Mutations in a minibinder against primosomal replication protein N

Target, primosomal replication protein N from Neisseriaceae: MINQLTLCAQISQLETLRYTPAGLPVLEMLLKHQSYQAEAGQDRAVSCEVQAKLFGDAAKDWQYAQDSMVSVTGFLTHKSLRNPRLVLHIQTIELHKG

Starting minibinder, 89 residues: SRENEEIIRRLAPYAVIVAEKKENKAKMLAAVDEMLDLVVEDSGVRERMRRRMHEYVDRSYAEYPDGKDIDSNEVKIGILYIASKVLNQ

The two are predicted to dock like this:
């Protein structure tokens, strides 16, 4: 069953790299998105912010990338069972042309 | 390896069950033990995983003593990450 989001965004509110109790590196960030999108036959401005998590060696690679423009793919899940806010779990990340 | 990837694949649904028990330490540890007993045939590997996963649960409860703020998504991947590290030793 498919759960995949593709997004271009600026890394904002990049948190300090941490390690889970399992020893897995994790990087938390806010992704700021702005674009124009076609909707109902009109191009409209779109802006949003998405909470995101990046695990593993990639977390170490991106830990200093505050303000970088990136292209990400990942899957959406709830922050927790009691908090239905969506979080993007990043699967791929690369610099967006910029 | 293929064999290691298969073990991880078989552990994955049980890691969800472990995460579901995060608010009761005894139940969380029992879920870890049952998962390992069902999936991991090699006793040496199984016991190394058990030790590491019990340490992980202990550290998680040291940080969040009632388990409510343990991140269930981090448990799901953490179990598999520990298993992978043991398999690659």
């Amino acid at each position: 069953m498919i759960n995949q989001l593709t997004l271009c965004a600026q890394i904002s509110q990049l948190e300090t790299l941490r390690y889970t109790p399992a020893g897995l590196p994790v990087l938390e960030m806010l992704l700021k998105h702005q674009s124009y999108q076609a909707e109902a036959g009109q191009d409209r401005a779109v802006s949003c912010e998405v909470q995101a998590k990046l695990f593993g060696d990639a977390a170490k690679d991106w830990q200093y990338a505050q303000d970088s423009m990136v292209s990400v793919t990942g899957f959406l899940t709830h922050k927790s069972l009691r908090n239905p806010r969506l979080v993007l779990h990043i699967q791929t990340i690369e610099l967006h042309k910029g | 390896s293929r064999e290691n990837e298969e073990i991880i694949r078989r552990l994955a649904p049980y890691a969800v069950i472990v995460a579901e028990k995060k608010e009761n330490k005894a139940k969380m540890l029992a879920a870890v033990d049952e998962m390992l007993d069902l999936v991991v045939e090699d006793s040496g590997v199984r016991e190394r995983m058990r030790r590491r996963m019990h340490e992980y649960v202990d550290r998680s409860y040291a940080e969040y003593p009632d388990g409510k703020d343990i991140d269930s998504n981090e448990v799901k991947i953490g179990i598999l990450y520990i298993a992978s590290k043991v398999l690659n030793q």

The site combined a largely nonpolar patch (target P21, A22, G23, L24 and F55), the charged target residues R18, E28 and K53, and the target stretch from H78 to R82. The starting binder laid Y56 of helix 3 and I77, Y81 and I82 of helix 4 against the patch, while its D71 and E74 formed salt bridges. All structures and effects on binding described here came from computational prediction, with nothing measured in a laboratory.

Design 1, carrying K22Q and S60T, was predicted to leave the binder better able to bind the target. In a binder loop, K22 had lacked a steady partner, whereas Q22 rested against target L81. On helix 3, threonine's extra methyl group turned a glancing contact with target P21 into packing. Either gain could have been responsible, and this became the current lead.

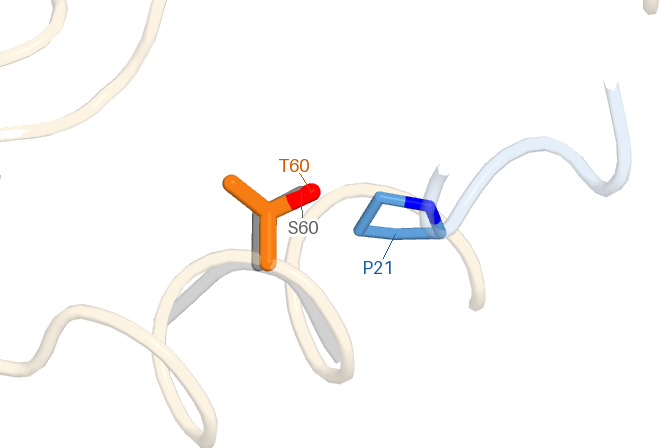
S60T beside target P21, with the old side chain gray, the new one orange and the target blue. Throughout, dashed lines are the polar contacts of just the one model drawn; the text follows the consensus of the predictions, so the two can differ.

In design 2, E74I and Y81L sharply lowered predicted affinity. Binder E74 had formed salt bridges with target R18 and K53, which isoleucine cannot do, and binder Y81 had covered target A22 and L24. The variant could not be placed reliably on the target, so loss of the charge and the ring was only a plausible cause.

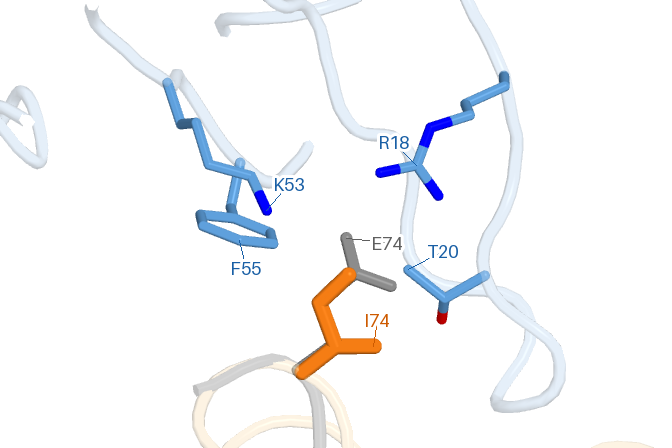
E74I laid onto the earlier design's pose, with target R18, T20, K53 and F55.

Given Q22F and D71Q in design 3, modelled binding dropped steeply. In the current lead, Q22 lay against target L81 and the loop residue D71 paired with target K53. Neutral glutamine would give up that salt bridge, but no dependable complex emerged, and the bulky phenylalanine might also have contributed.

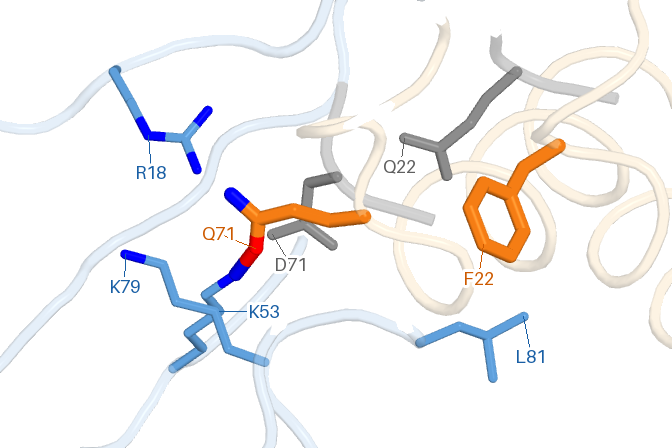
D71Q and Q22F with target R18, K53, K79 and L81.

Design 4, with E74W and I77V, was computed to underperform the current lead by a wide margin. Its binding position was uncertain. Tryptophan put a large neutral ring where an acid had met target R18 and K53, while valine shortened a side chain that had reached target L24 and F55. Both could have weakened the hold of helix 4.

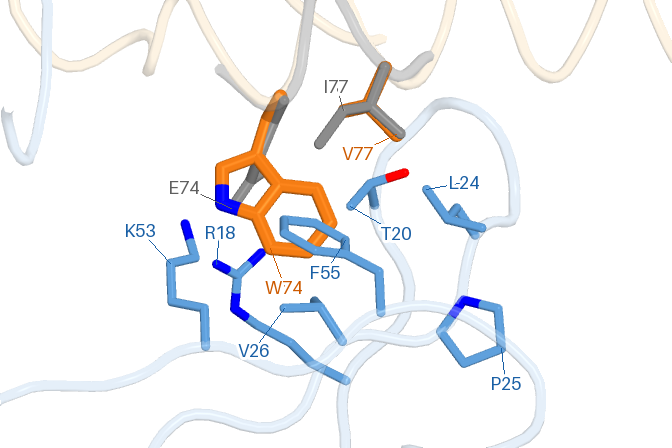
E74W and I77V laid onto the earlier design's pose, near target R18, L24, K53 and F55.

Design 5, with E63L and D71E, was expected to leave the binder about as able to bind as before. On helix 3, L63 settled against target P21, which the glutamate had only grazed. The longer E71 kept the salt bridge to target K53 and added one to target K79, but approached the like-charged target E28. Gains and repulsion may have cancelled, and neither mutation was kept.

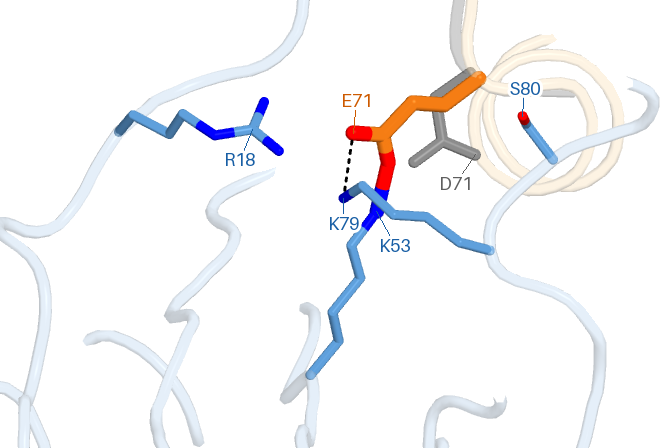
D71E with target R18, K53, K79 and S80.

Together, Q22K, Y56M and S72E raised predicted affinity, making design 6 the current lead. K22 gave up packing against target L81 and only brushed target R82. Flexible M56 covered target P21 and A22 as tyrosine had. On helix 4, E72 retained serine's packing and backbone hydrogen bond with target L81 and also lay against target S80. The contacts did not single out a cause.

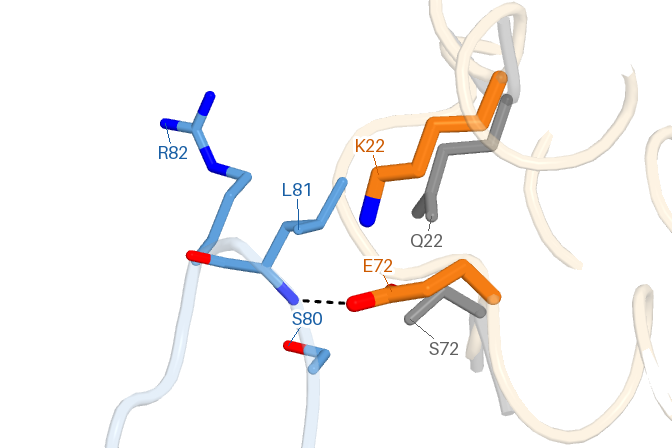
S72E and Q22K with target S80, L81 and R82.

With E72M, I77V and Y81I in design 7, computed binding fell heavily, and no trustworthy placement was found. Binder E72 had held target S80 and L81, while binder I77 and Y81 had spanned target A22, G23, L24 and F55. The smaller valine and isoleucine may have covered that patch poorly, though neither was tested alone.

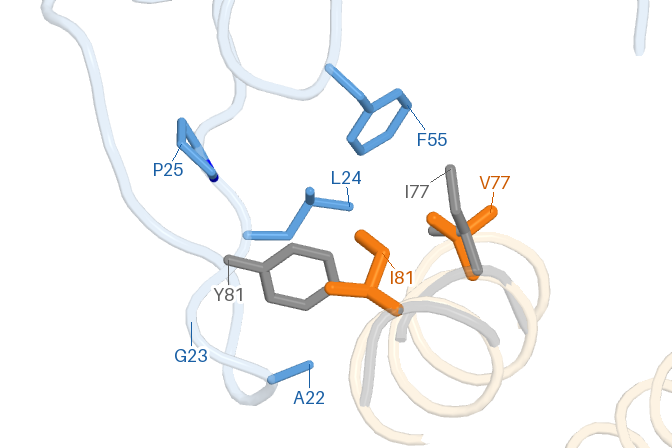
Y81I and I77V laid onto the earlier design's pose, near target A22, G23, L24 and F55.

Design 8, with T60S and K76M, outperformed the current lead in predicted binding and replaced it. Restoring serine loosened the contact with target P21, and position 76 on helix 4 made no lasting target contact as either lysine or methionine. The contacts did not explain the gain.

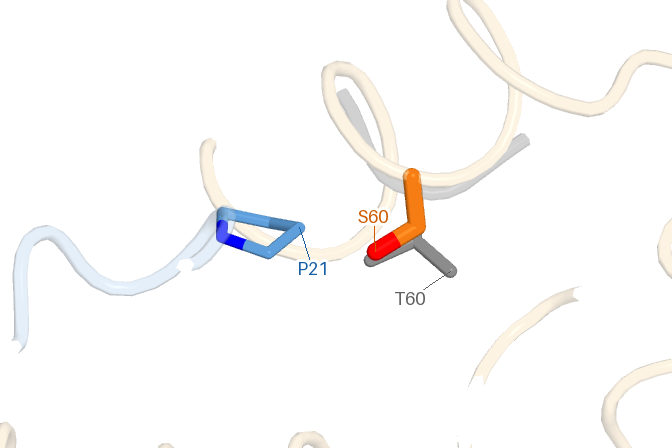
T60S beside target P21.

Design 9, carrying E23W and I82N, was predicted to be less able to bind. Tryptophan removed the binder loop's salt bridge to target R82 without finding a new partner, and polar N82 scarcely reached target A22, where isoleucine had packed. Binder E72 also lost its packing against target S80 and its hydrogen bond to the target L81 backbone. Any of these losses could have mattered.

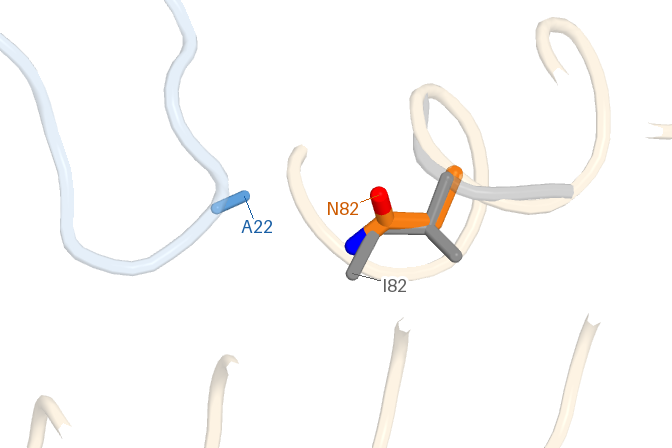
I82N beside target A22.

In design 10, E20R and K68S left modelled affinity essentially unchanged and were not kept. Position 20 on helix 1 only skimmed target L81, and loop position 68 only skimmed target R82, both before and after. Such peripheral positions may be fairly indifferent to charge.

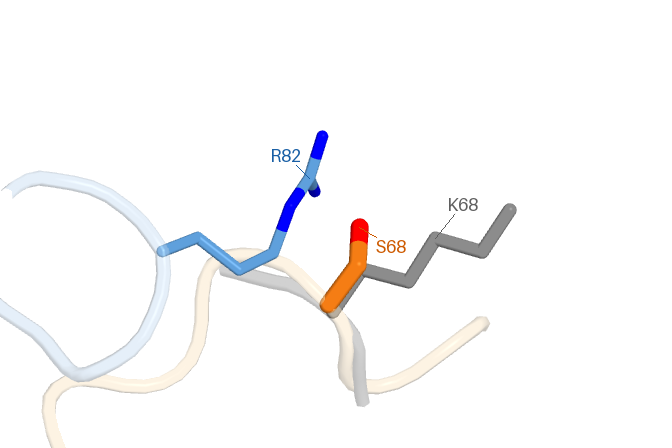
K68S beside target R82.

Given K22Q and E72S, predicted binding rose, and design 11 became the current lead. Q22 made light contact with target L81, where lysine had no steady partner. S72 stopped packing against target S80 but kept its hold on target L81. Elsewhere, binder E23 gained packing against target R82, and binder N73 gained a hydrogen bond to the target K79 backbone. Since these mutations undid the rest of design 6, Y56M may have driven that earlier gain.

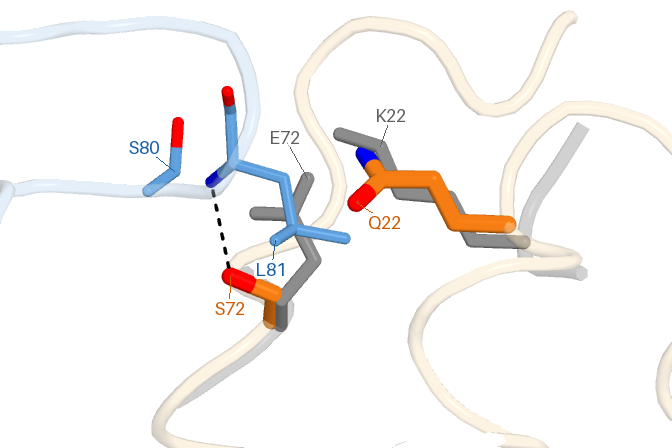
E72S and K22Q with target S80 and L81.

Design 12, with S60L, D71Q and I82E, fell far short of the current lead in computed binding and had no reliable bound arrangement. The mutations added bulk near target P21, removed the charge paired with target K53, and put an acid where isoleucine had met the nonpolar target A22. D71Q had also featured in design 3, which cast suspicion on it without isolating it.

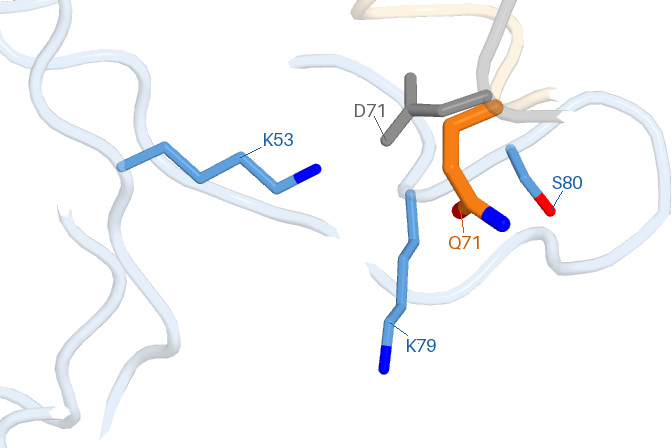
D71Q with target K53, K79 and S80.

Design 13, with E20M and E74Y, was expected to be far less able to bind. M20 lost only a faint contact with target L81. Y74 lay against target T20, P21 and F55 and hydrogen-bonded to target K53, but the salt bridges to target R18 and K53 were gone. Added packing seemed a poor substitute for charge pairing.

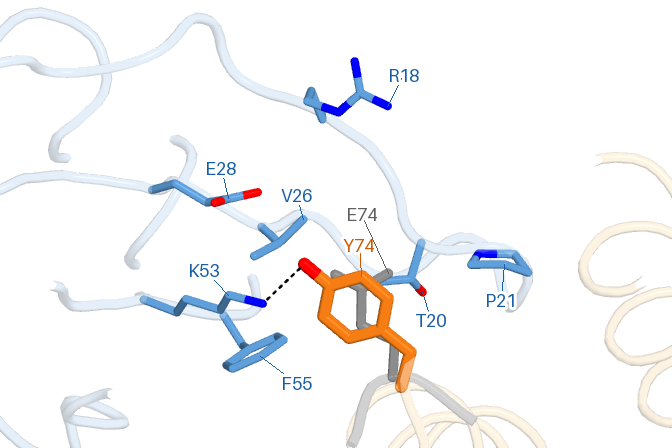
E74Y among target R18, T20, P21, K53 and F55.

In design 14, I70L and I82M lowered predicted affinity. The loop residue L70 just reached target S80, where isoleucine had made no steady contact, and M82 packed against target A22 much as I82 had. The contacts offered no clear reason for the decline.

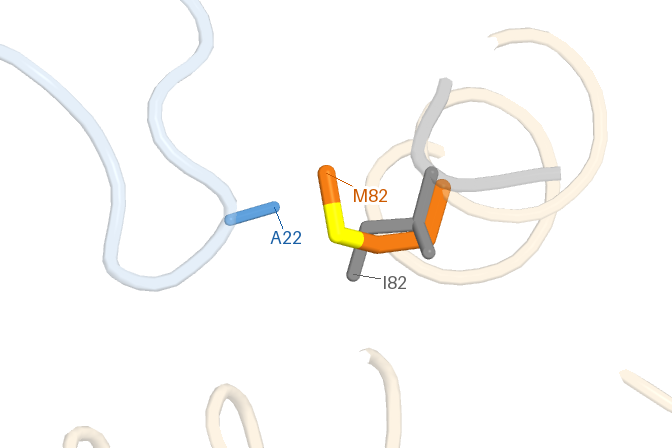
I82M beside target A22.

With S72V and G78M in design 15, modelled binding dropped sharply. V72 still lay against target L81 but lost the backbone hydrogen bond. On helix 4, glycine had hardly met target A22, whereas M78 pressed against target T20, P21 and A22. Binder Q22 gained packing with target L81, but binder E23 and E74 lost theirs with target R82 and T20 respectively, and binder N73 lost its bond to target K79. The added bulk may have shifted the helix.

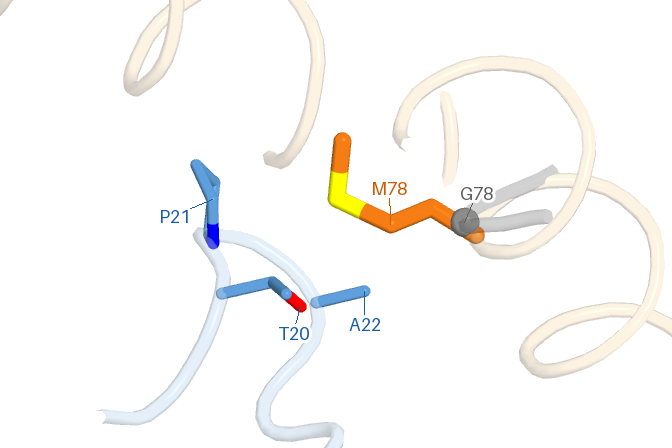
G78M with target T20, P21 and A22.

Design 16, with K68Q and E74H, was predicted to underperform the current lead. Position 68 stayed marginal, and binder Q22 replaced E23 in packing against target R82. H74 preserved packing with target T20 and F55 and hydrogen-bonded to target K53. Histidine is mostly neutral, however, and the missing salt bridges were the likeliest cost.

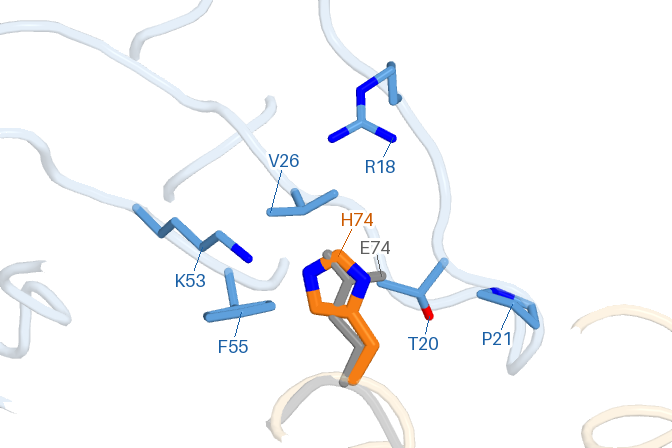
E74H among target R18, T20, K53 and F55.

Design 17, carrying S72D and E74Q, was computed to be much less able to bind. D72 kept serine's contacts and added target S80, and binder Q22 settled against target L81. Yet Q74, close to glutamate in size but uncharged, held only target T20, and binder E23 lost its packing and salt bridge with target R82. The result again suggested a need for charge pairing.

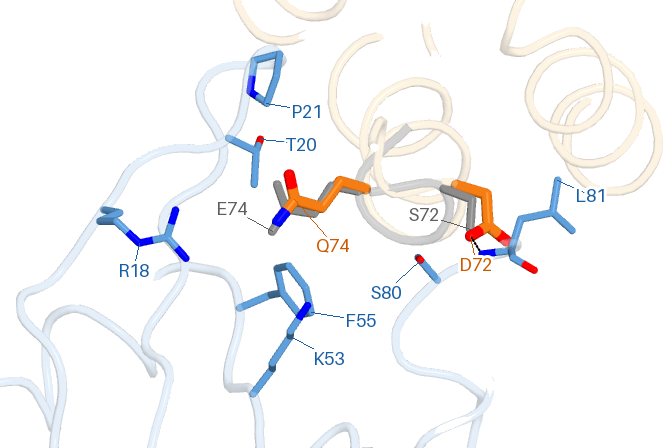
E74Q and S72D with target R18, T20, K53, F55, S80 and L81.

In design 18, R59V, S72T and E74Y lowered predicted affinity. On helix 3, V59 still packed against target P21 but lost arginine's hydrogen bond to its backbone. T72 kept serine's contacts, and binder Q22 gained packing with target R82. Y74 spread over target T20, P21, V26 and F55 and hydrogen-bonded to target E28 and K53, which apparently did not make up for the lost salt bridges and backbone bond.

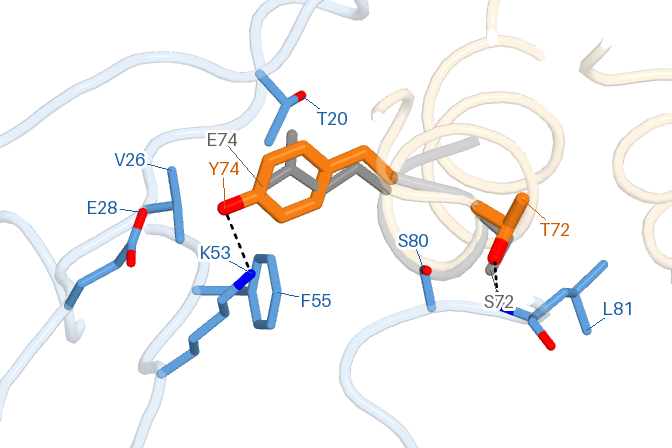
E74Y and S72T with target T20, V26, E28, K53, F55 and L81.

The best overall was design 11: SRENEEIIRRLAPYAVIVAEKQENKAKMLAAVDEMLDLVVEDSGVRERMRRRMHEMVDRSYAEYPDGKDIDSNEVMIGILYIASKVLNQ

It differed from the start by K22Q, Y56M and K76M, and was predicted to bind far better, with a confidently modelled interface.

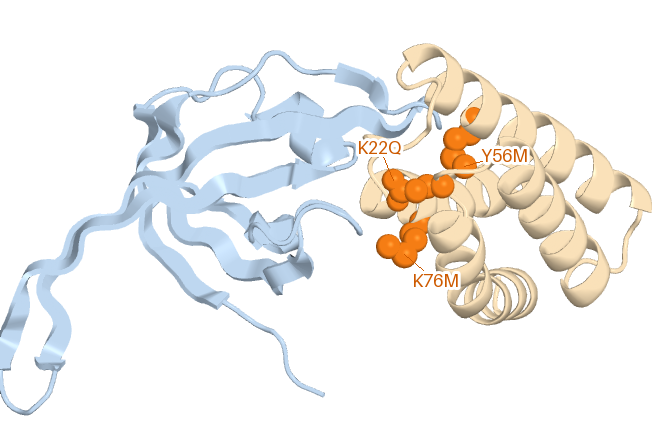
The final complex, with the target pale blue, the binder pale orange and side chains that differ from the start as orange spheres.

The predictions favored a binder with acids facing the target's basic residues: E74 at target R18 and K53, D71 at target K53, and E23 at target R82. Every design that removed one of these charges fared worse, although each carried other mutations too. The evidence was strongest for E74, despite its nearness to target E28. Over the nonpolar patch, the favored binder had M56 on target P21 and A22, I77 on target L24 and F55, the aromatic Y81 across target A22 to L24, and I82 on target A22. Binder R59, S72 and N73 supplied hydrogen bonds to the target backbone, while Q22 and M76 accompanied gains without a clear interface role.

The predictions argued against trading the binder's acids for neutral or aromatic side chains, shrinking positions 77 and 81, making position 82 polar, or adding bulk at G78. They appeared more tolerant at the binder's edge positions 20, 63 and 68.